# Holding the strand-and-loop face of a VCBS domain with a nanobody

The site on this target, a VCBS domain-containing protein from *Chromobacterium*, poses a mixed chemical problem. Small and greasy residues (A27, A29, V30, V104, V120) sit on strands beside threonines, while the neighbouring loop G24-N25-D26 is polar and carries a negative charge. A binder has to bury the greasy parts without leaving the polar groups unsatisfied.

The target chain is: AKDGTAHDITVVVNGVNDAATFSGNDAGAVTEDLNVSAANTLDYSGKLNVADADQGQASFDTTRVDNKTNNLGSITIDADGNWHYSVDNAKVQYLGQGDTRTEVFTVYAKDGTAHDITVVVNGVND

The binder is a nanobody, numbered here sequentially along the chain rather than by an antibody scheme. The starting binder is: QVKLQQSGGGLVQPGGSLRLSCAASESISSRHLLGWYRQAPGNQRELVATIFGSAPPEYADSVKGRFTISRDNAKNTVYLQMNNLEPGDTAVYYCNLVLINVFRPNEKYWGQGTQVTVSS

Computed backbone of the complex, before any changes:
């Protein structure tokens, strides 16, 4: 049996007790041809909150954003968790009415704890 | 399977107001993409308004300043407040809910449609 030592498993789990936790907005949506910027982009802004059991040291790593899916757009995030998605409207014109594309990004707290931000691109052209 | 039940349409004179309601059979959250679409006879269905997360709602240019989308998560309901209605707003209005999935297709649900008629 793993020779009956259940307490080892509990000790390993205790290593995550100080991991950052997240709340707030981790999802966004943009709609093709709607609210297009002067730079011809579709944009969405949100705010993800982070908390750390170590008392107010929680912030985001602004230098690390990973693409979890094959994304056409990009995001940025500041240390306070304000994030911004942008995609060139021309890149998403192939979407017909009722089609959607899901784009997923991984962001990180300063302690390395990951959280995904999901943006849906909604098509309107037929 | 999410069911969307619409209400609140009808006949109104130009300049009037209506509020459309769309009740979902399951809890709605900030992770749902909610919207209103409309379809006039002979036209393609067009987007009217969407709401997602904590960012401001988005509107088609033709309705900006006159229509307001909102939601009440405690009542599992999305609303469209339509003010200063014009004959060109005459259409069947549909609410829409999209469940976002990462590694499988998003799930889309439509309400049954509500007729809005703005008579001159």
């Amino acid at each position: 049996a793993k020779d009956g030592t259940a307490h080892d498993i509990t000790v390993v789990v205790n290593g995550v007790n100080d991991a950052a936790t997240f709340s707030g907005n981790d999802a966004g949506a943009v709609t093709e041809d709607l609210n297009v910027s002067a730079a011809n982009t579709l944009d969405y802004s949100g705010k993800l909150n982070v908390a750390d059991a170590d008392q107010g040291q929680a912030s985001f790593d602004t230098t690390r954003v990973d693409n979890k899916t094959n994304n056409l757009g990009s995001i940025t995030i500041d240390a306070d968790g304000n994030w911004h998605y942008s995609v060139d409207n021309a890149k998403v014109q192939y979407l017909g009415q009722g089609d959607t594309r899901t784009e997923v990004f991984t962001v990180y707290a300063k302690d390395g704890t990951a959280h995904d931000i999901t943006v849906v691109v909604n098509g309107v052209n037929d | 399977q999410v069911k969307l039940q619409q209400s609140g349409g009808g006949l109104v004179q130009p300049g009037g107001s209506l509020r459309l309601s769309c009740a979902a059979s399951e809890s709605i959250s900030s992770r749902h993409l909610l919207g209103w679409y409309r379809q006039a006879p002979g036209n393609q269905r067009e987007l009217v308004a969407t709401i997602f997360g904590s960012a401001p709602p988005e509107y088609a240019d033709s309705v900006k300043g006159r229509f307001t989308i909102s939601r009440d998560n405690a009542k599992n309901t999305v609303y469209l407040q339509m003010n200063n209605l014009e004959p060109g707003d005459t259409a069947v209005y549909y609410c829409n809910l999209v469940l976002i999935n990462v590694f499988r297709p998003n799930e889309k649900y439509w309400g049954q449609g509500t007729q809005v008629t703005v008579s001159s």

Structures and outcomes alike are computed, not measured: whether a mutation helps, hurts or leaves binding alone is a model's judgement. "The reference" means the best design so far.

## CDR2 over the 24–29 stretch and Y44

The first variant is P56V, in CDR2 of the binder. Its affinity for the target is estimated to be higher than the reference's. P56 makes no steady contact with the target, while V56 forms a hydrogen bond from its own backbone to target Y44. Nearby, binder F52 now reaches T118 and V120 but gives up G28. A likely reason is that valine frees a backbone that proline restricts. P56V becomes the new reference.

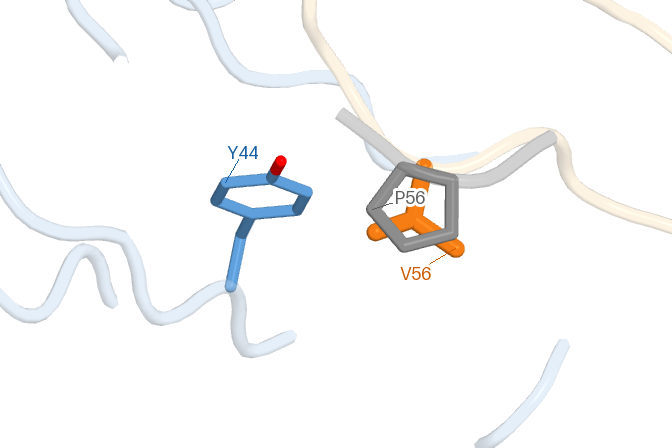
P56V in close-up, with the old side chain in gray, the new one in orange and target residue Y44 in blue. Each close-up shows one of several predicted models, with close polar atoms joined by dashes; the text follows the consensus of the predictions, so the two can differ.

Next comes A55Y, one position earlier in the loop. The predicted verdict is destabilizing for binding. A55 is a small residue tucked against G28 and Y44 of the target. Y55 leaves both, lying against N25 and A27 and hydrogen-bonding to D26, while neighbouring S54 loses its side-chain bond to N25. The new contacts don't seem to repay the old ones, perhaps because tyrosine is too bulky here. The reference stays as it was.

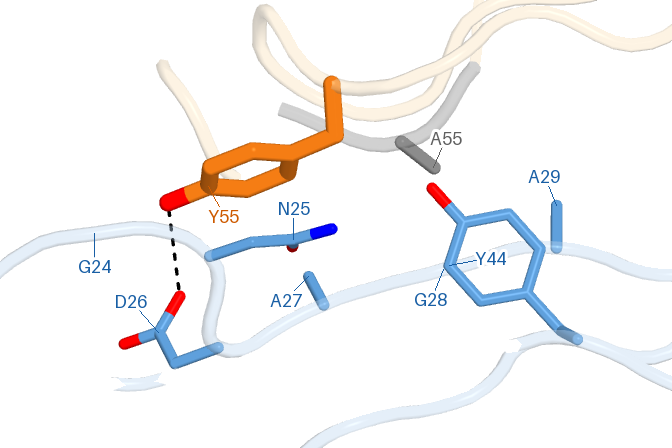
A55Y in close-up, with target residues N25, D26, A27, G28 and Y44 among those drawn.

S54P changes the neighbouring CDR2 residue. With it, the hold of the binder on the target is predicted to be about unchanged. S54 hydrogen-bonds to target N25 through both backbone and side chain. P54 has neither bond and rests against N25 and A27 instead. That contact may offset the lost bonds, helped by V56 touching Y44 and K108 bonding to the backbone of G98. The reference is kept.

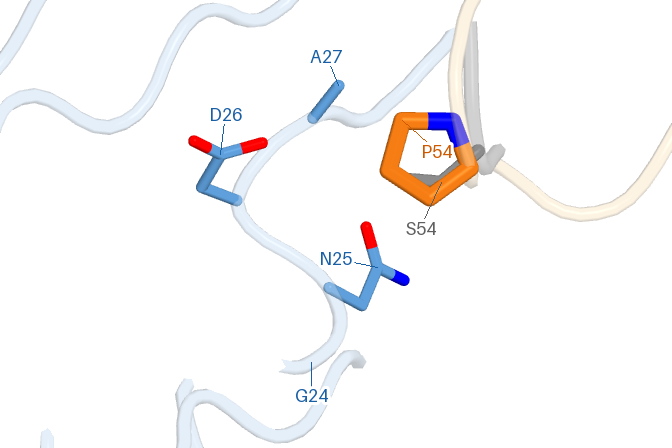
S54P in close-up, with target residues G24, N25, D26 and A27.

F52S swaps a large aromatic in CDR2 for a small polar residue. The modelled outcome is a large loss of binding to the target. F52 covers A27, T118 and V120. For S52 the model gives no reliable placement, so its contacts can't be read. The inference is simple: serine is too small and too polar to replace phenylalanine's greasy surface. The reference doesn't change.

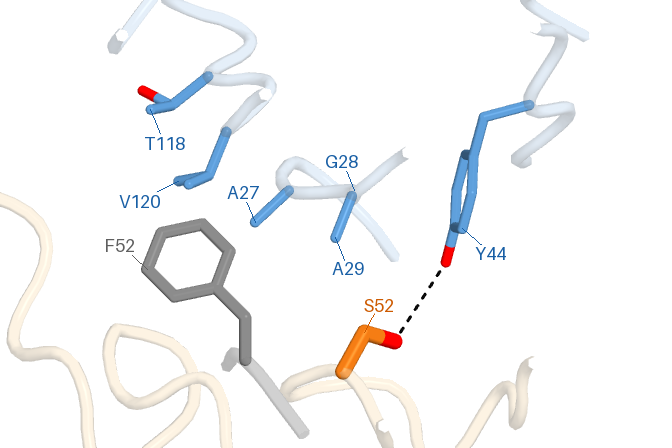
F52S in close-up, with target residues A27, T118 and V120 among those drawn.

## CDR3 along the 98–104 strand, and the CDR2 tip

V98H sits in CDR3, facing the target strand that runs through T100. The variant's affinity is estimated to be close to the reference's. V98 lies against T100. H98 keeps that contact and adds a side-chain hydrogen bond to the backbone of G98. On paper that is a gain, yet the prediction barely registers it, and the contacts don't say why. The reference stands.

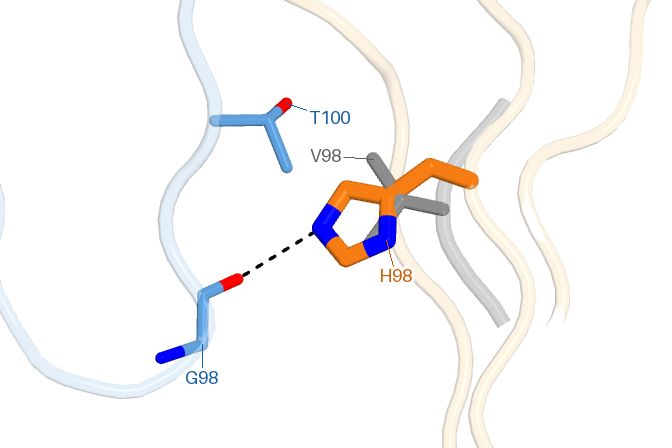
V98H in close-up, with target residues G98 and T100.

N106V, also in CDR3, replaces an amide with a greasy side chain of similar size. The computed verdict is strongly destabilizing for binding. N106 hydrogen-bonds to both T100 and T102 of the target. V106 can't be placed with confidence, but its side chain has no group able to make such bonds, which probably accounts for much of the loss. The reference is retained.

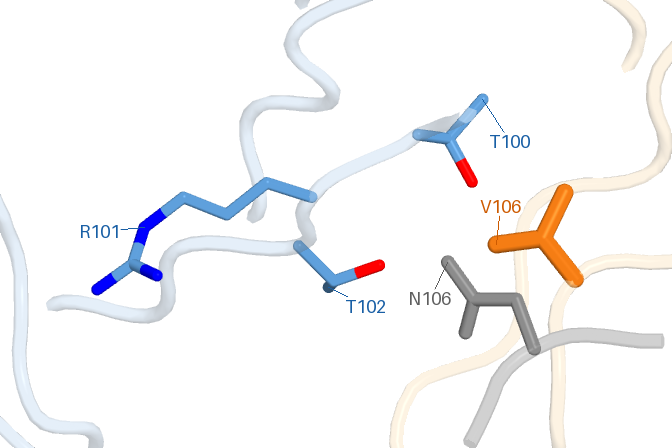
N106V in close-up, with target residues T100, R101 and T102.

S54N returns to the CDR2 tip. With this mutation, the hold of the binder on the target is predicted to tighten. S54 bonds only to N25. N54 keeps the backbone and side-chain bonds to N25, and its side chain also bonds to D26 and to the backbones of G24, D26 and A27. Asparagine's longer, amide-bearing side chain seems well matched to this polar loop. S54N joins P56V in the reference.

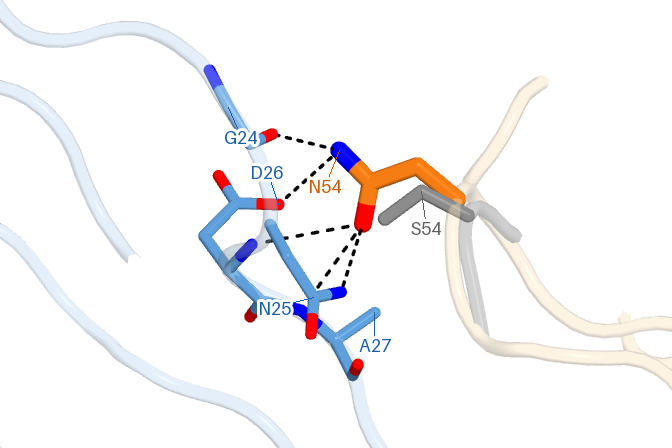
S54N in close-up, with target residues G24, N25, D26 and A27.

R104E reverses a charge in CDR3. The predicted outcome is no real change in binding to the target. Neither R104 nor E104 makes a steady contact with the target, which fits a charge swap that costs little. A backbone hydrogen bond from binder N101 to T102 appears in the model, without visible benefit. The reference is not replaced.

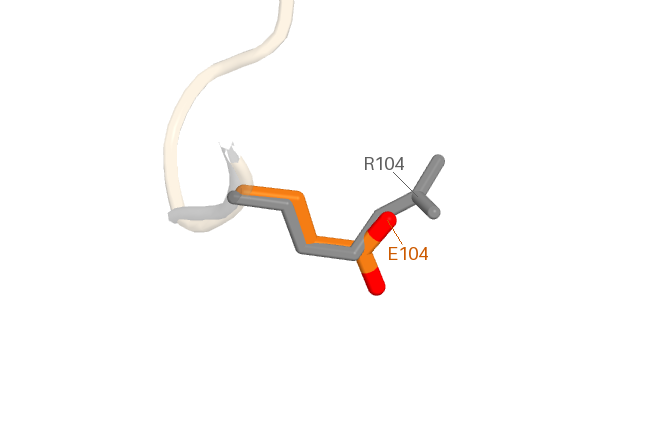
R104E in close-up, with no target residue near enough to be drawn.

I100V trims one carbon from a CDR3 side chain. This variant's affinity is estimated to be close to the reference's. I100 lies against T102 and V120 of the target, and V100 touches the same two residues. Both side chains are greasy and branched, so the small difference in size probably matters little. The reference keeps I100.

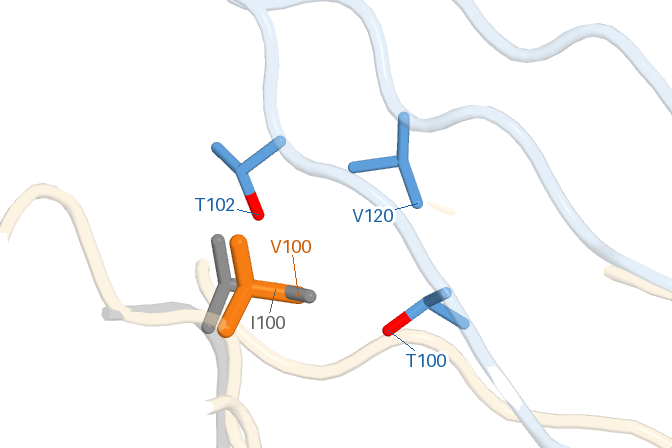
I100V in close-up, with target residues T100, T102 and V120.

## CDR1 on the strand face, and CDR2 beside it

L33Y puts an aromatic ring with a hydroxyl into CDR1. The predicted verdict is stabilizing for binding. L33 rests against T100 and V120. Y33 keeps both, adds contact with N122 and hydrogen-bonds to it. The likely reason is that tyrosine offers greasy surface and a polar group at once, on a patch that has both characters. L33Y is carried forward, so the reference now holds P56V, S54N and L33Y.

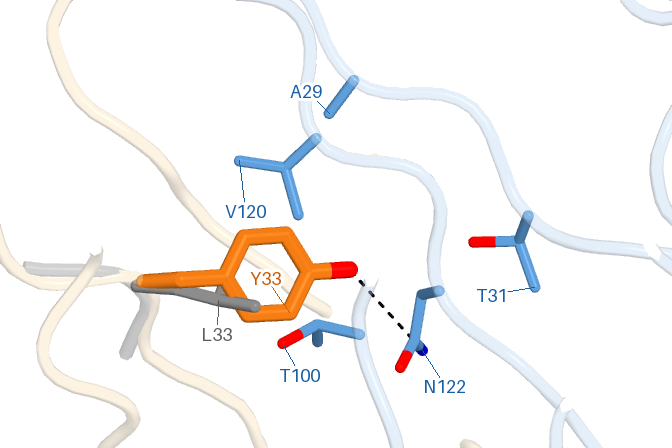
L33Y in close-up, with target residues T100, V120 and N122 among those drawn.

F52Y adds a hydroxyl to the CDR2 aromatic. With it, the hold of the binder on the target is expected to be about the same. F52 and Y52 both cover A27, T118 and V120, and the hydroxyl finds no bonding partner on the target. The ring appears to do the work in either case. The reference keeps F52.

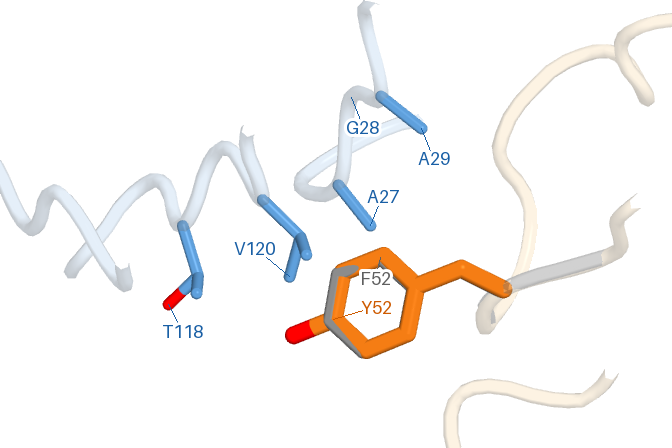
F52Y in close-up, with target residues A27, T118 and V120 among those drawn.

N54D exchanges the amide at the CDR2 tip for a carboxylate of nearly the same size. The modelled outcome is a loss of binding to the target. N54 holds G24, N25, D26 and A27 through its web of hydrogen bonds. D54 instead places a negative charge close to target D26, also negative, and repulsion between the two is the probable cause. N54 stays in the reference.

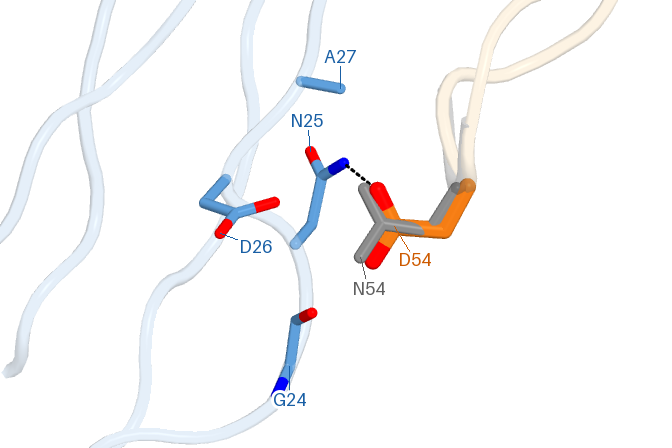
N54D in close-up, with target residues G24, N25, D26 and A27.

## V102 in CDR3 and E58 in CDR2

V102I enlarges a greasy CDR3 side chain. The variant's affinity is estimated to be close to the reference's. V102 rests against target V104, and so does I102. The extra carbon reaches no additional target residue, which may be why nothing is gained. V102 remains in the reference.

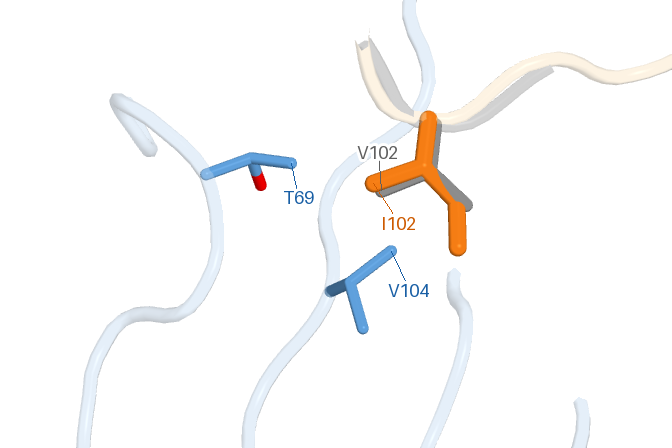
V102I in close-up, with target residues T69 and V104.

E58K flips the charge at the far end of CDR2. The predicted verdict is strongly destabilizing for binding. E58 lies against V30 and L34, and its side chain hydrogen-bonds to both the side chain and the backbone of T31. K58 loses all of this and only grazes A29 and D43. Lysine's opposite charge seems unable to take over glutamate's bonding role at T31. The reference keeps E58.

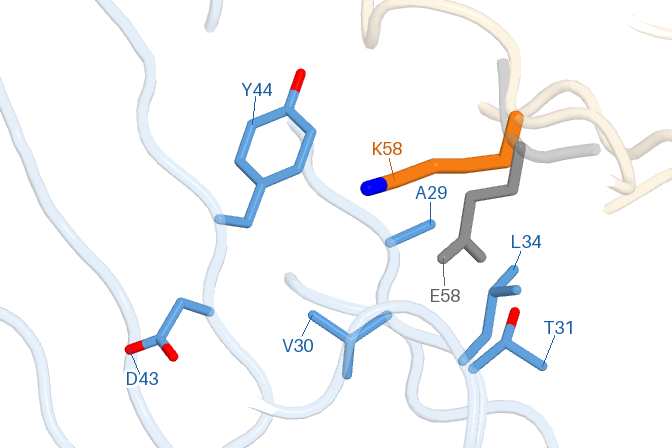
E58K in close-up, with target residues V30, T31, L34 and D43 among those drawn.

V102L tries another greasy shape at the CDR3 position facing V104. With this mutation, the hold of the binder on the target is predicted to stay about the same. L102 touches V104 just as V102 does. One aliphatic side chain appears to serve as well as another here. The reference is unaltered.

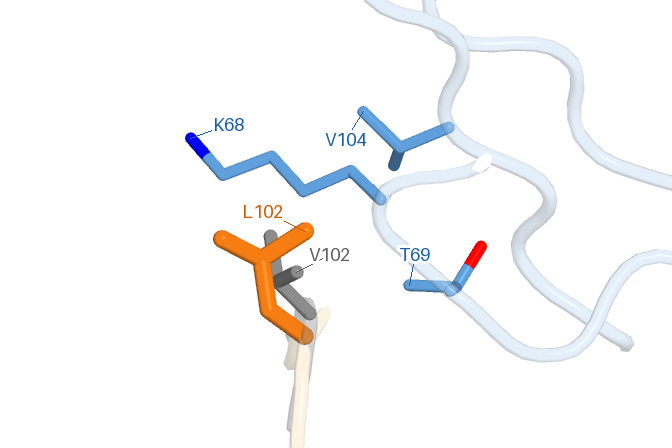
V102L in close-up, with target residues K68, T69 and V104.

## CDR1 and CDR2 side by side

Y33W replaces the CDR1 tyrosine with a larger aromatic. The computed outcome is a loss of binding to the target. Y33 touches T100, V120 and N122 and hydrogen-bonds to N122. W33 still lies against V120 and N122, but the bond and the T100 contact are gone. Greater aromatic bulk evidently doesn't make up for them in the model. Y33 stays.

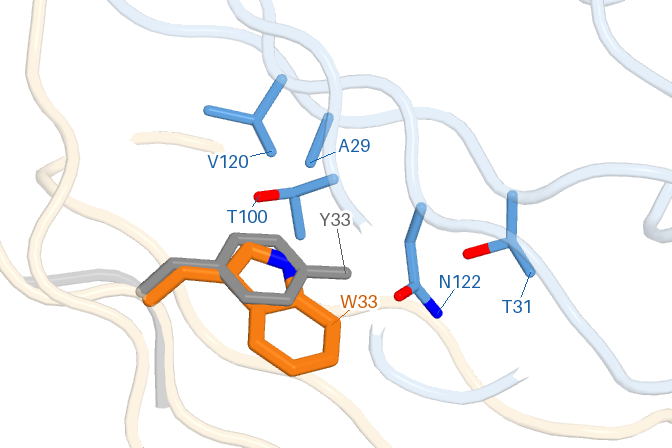
Y33W in close-up, with target residues T100, V120 and N122 among those drawn.

F52L keeps the CDR2 position greasy but removes the ring. The variant's affinity is estimated to be lower than the reference's. F52 covers A27, T118 and V120, whereas L52 loses T118. Neighbouring N54 also drops its bonds to D26 and to the backbone of A27, although Y33 picks up A29. Leucine's smaller, non-aromatic side chain probably fills this spot less well. F52 is retained.

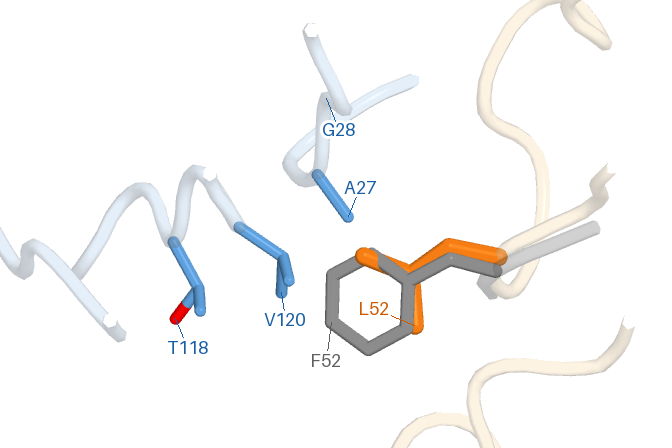
F52L in close-up, with target residues A27, T118 and V120 among those drawn.

V56P restores the starting proline at position 56, now alongside N54 and Y33. The predicted verdict is strongly destabilizing for binding. V56 holds Y44 through a backbone hydrogen bond. P56 merely brushes Y44, and N54 loses its bonds to N25 and to the backbone of D26. Proline's restricted backbone may disturb the whole loop tip. V56 stays in the reference.

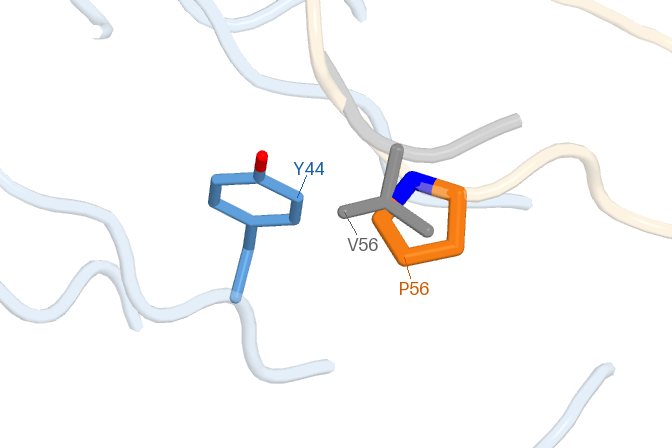
V56P in close-up, with target residue Y44.

The overall best design is therefore the start plus P56V, S54N and L33Y, predicted to bind far better than the start: QVKLQQSGGGLVQPGGSLRLSCAASESISSRHYLGWYRQAPGNQRELVATIFGNAVPEYADSVKGRFTISRDNAKNTVYLQMNNLEPGDTAVYYCNLVLINVFRPNEKYWGQGTQVTVSS

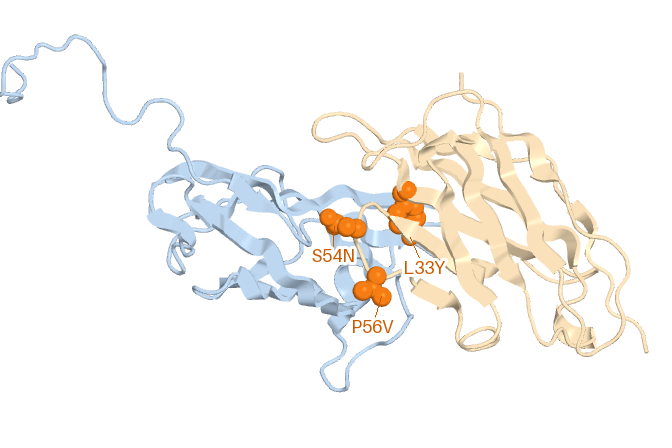
The whole final complex, with the target in pale blue, the binder in pale orange and the side chains that differ from the start as orange spheres.

## What this target wants from a binder

The predictions favor a CDR2 that matches the target's polar loop and its greasy strands separately. At 54, asparagine suits G24 to A27. Serine and proline look interchangeable with each other in the earlier background, and aspartate's charge is best avoided near D26. At 56, valine is favored over proline in both backgrounds tried. At 55, keep alanine rather than tyrosine. At 52, keep an aromatic ring: phenylalanine and tyrosine score alike, leucine is weaker and serine much weaker. At 58, glutamate bonds to T31, and lysine is a poor substitute.

In CDR1, position 33 favors tyrosine, which pairs ring contact with a hydrogen bond to N122. Leucine and tryptophan both lack that bond and both fare worse.

In CDR3, N106 should keep its amide for T100 and T102; valine there is costly. Positions 100 and 102 need modest aliphatic side chains, with little to choose among those tried. Position 98 accepts valine or histidine, and 104 tolerates either charge.

The broad lesson is to give polar target groups a bonding partner, cover the strands with greasy or aromatic surface, and avoid adding negative charge beside D26. These remain predictions, and only experiment can show whether the design binds.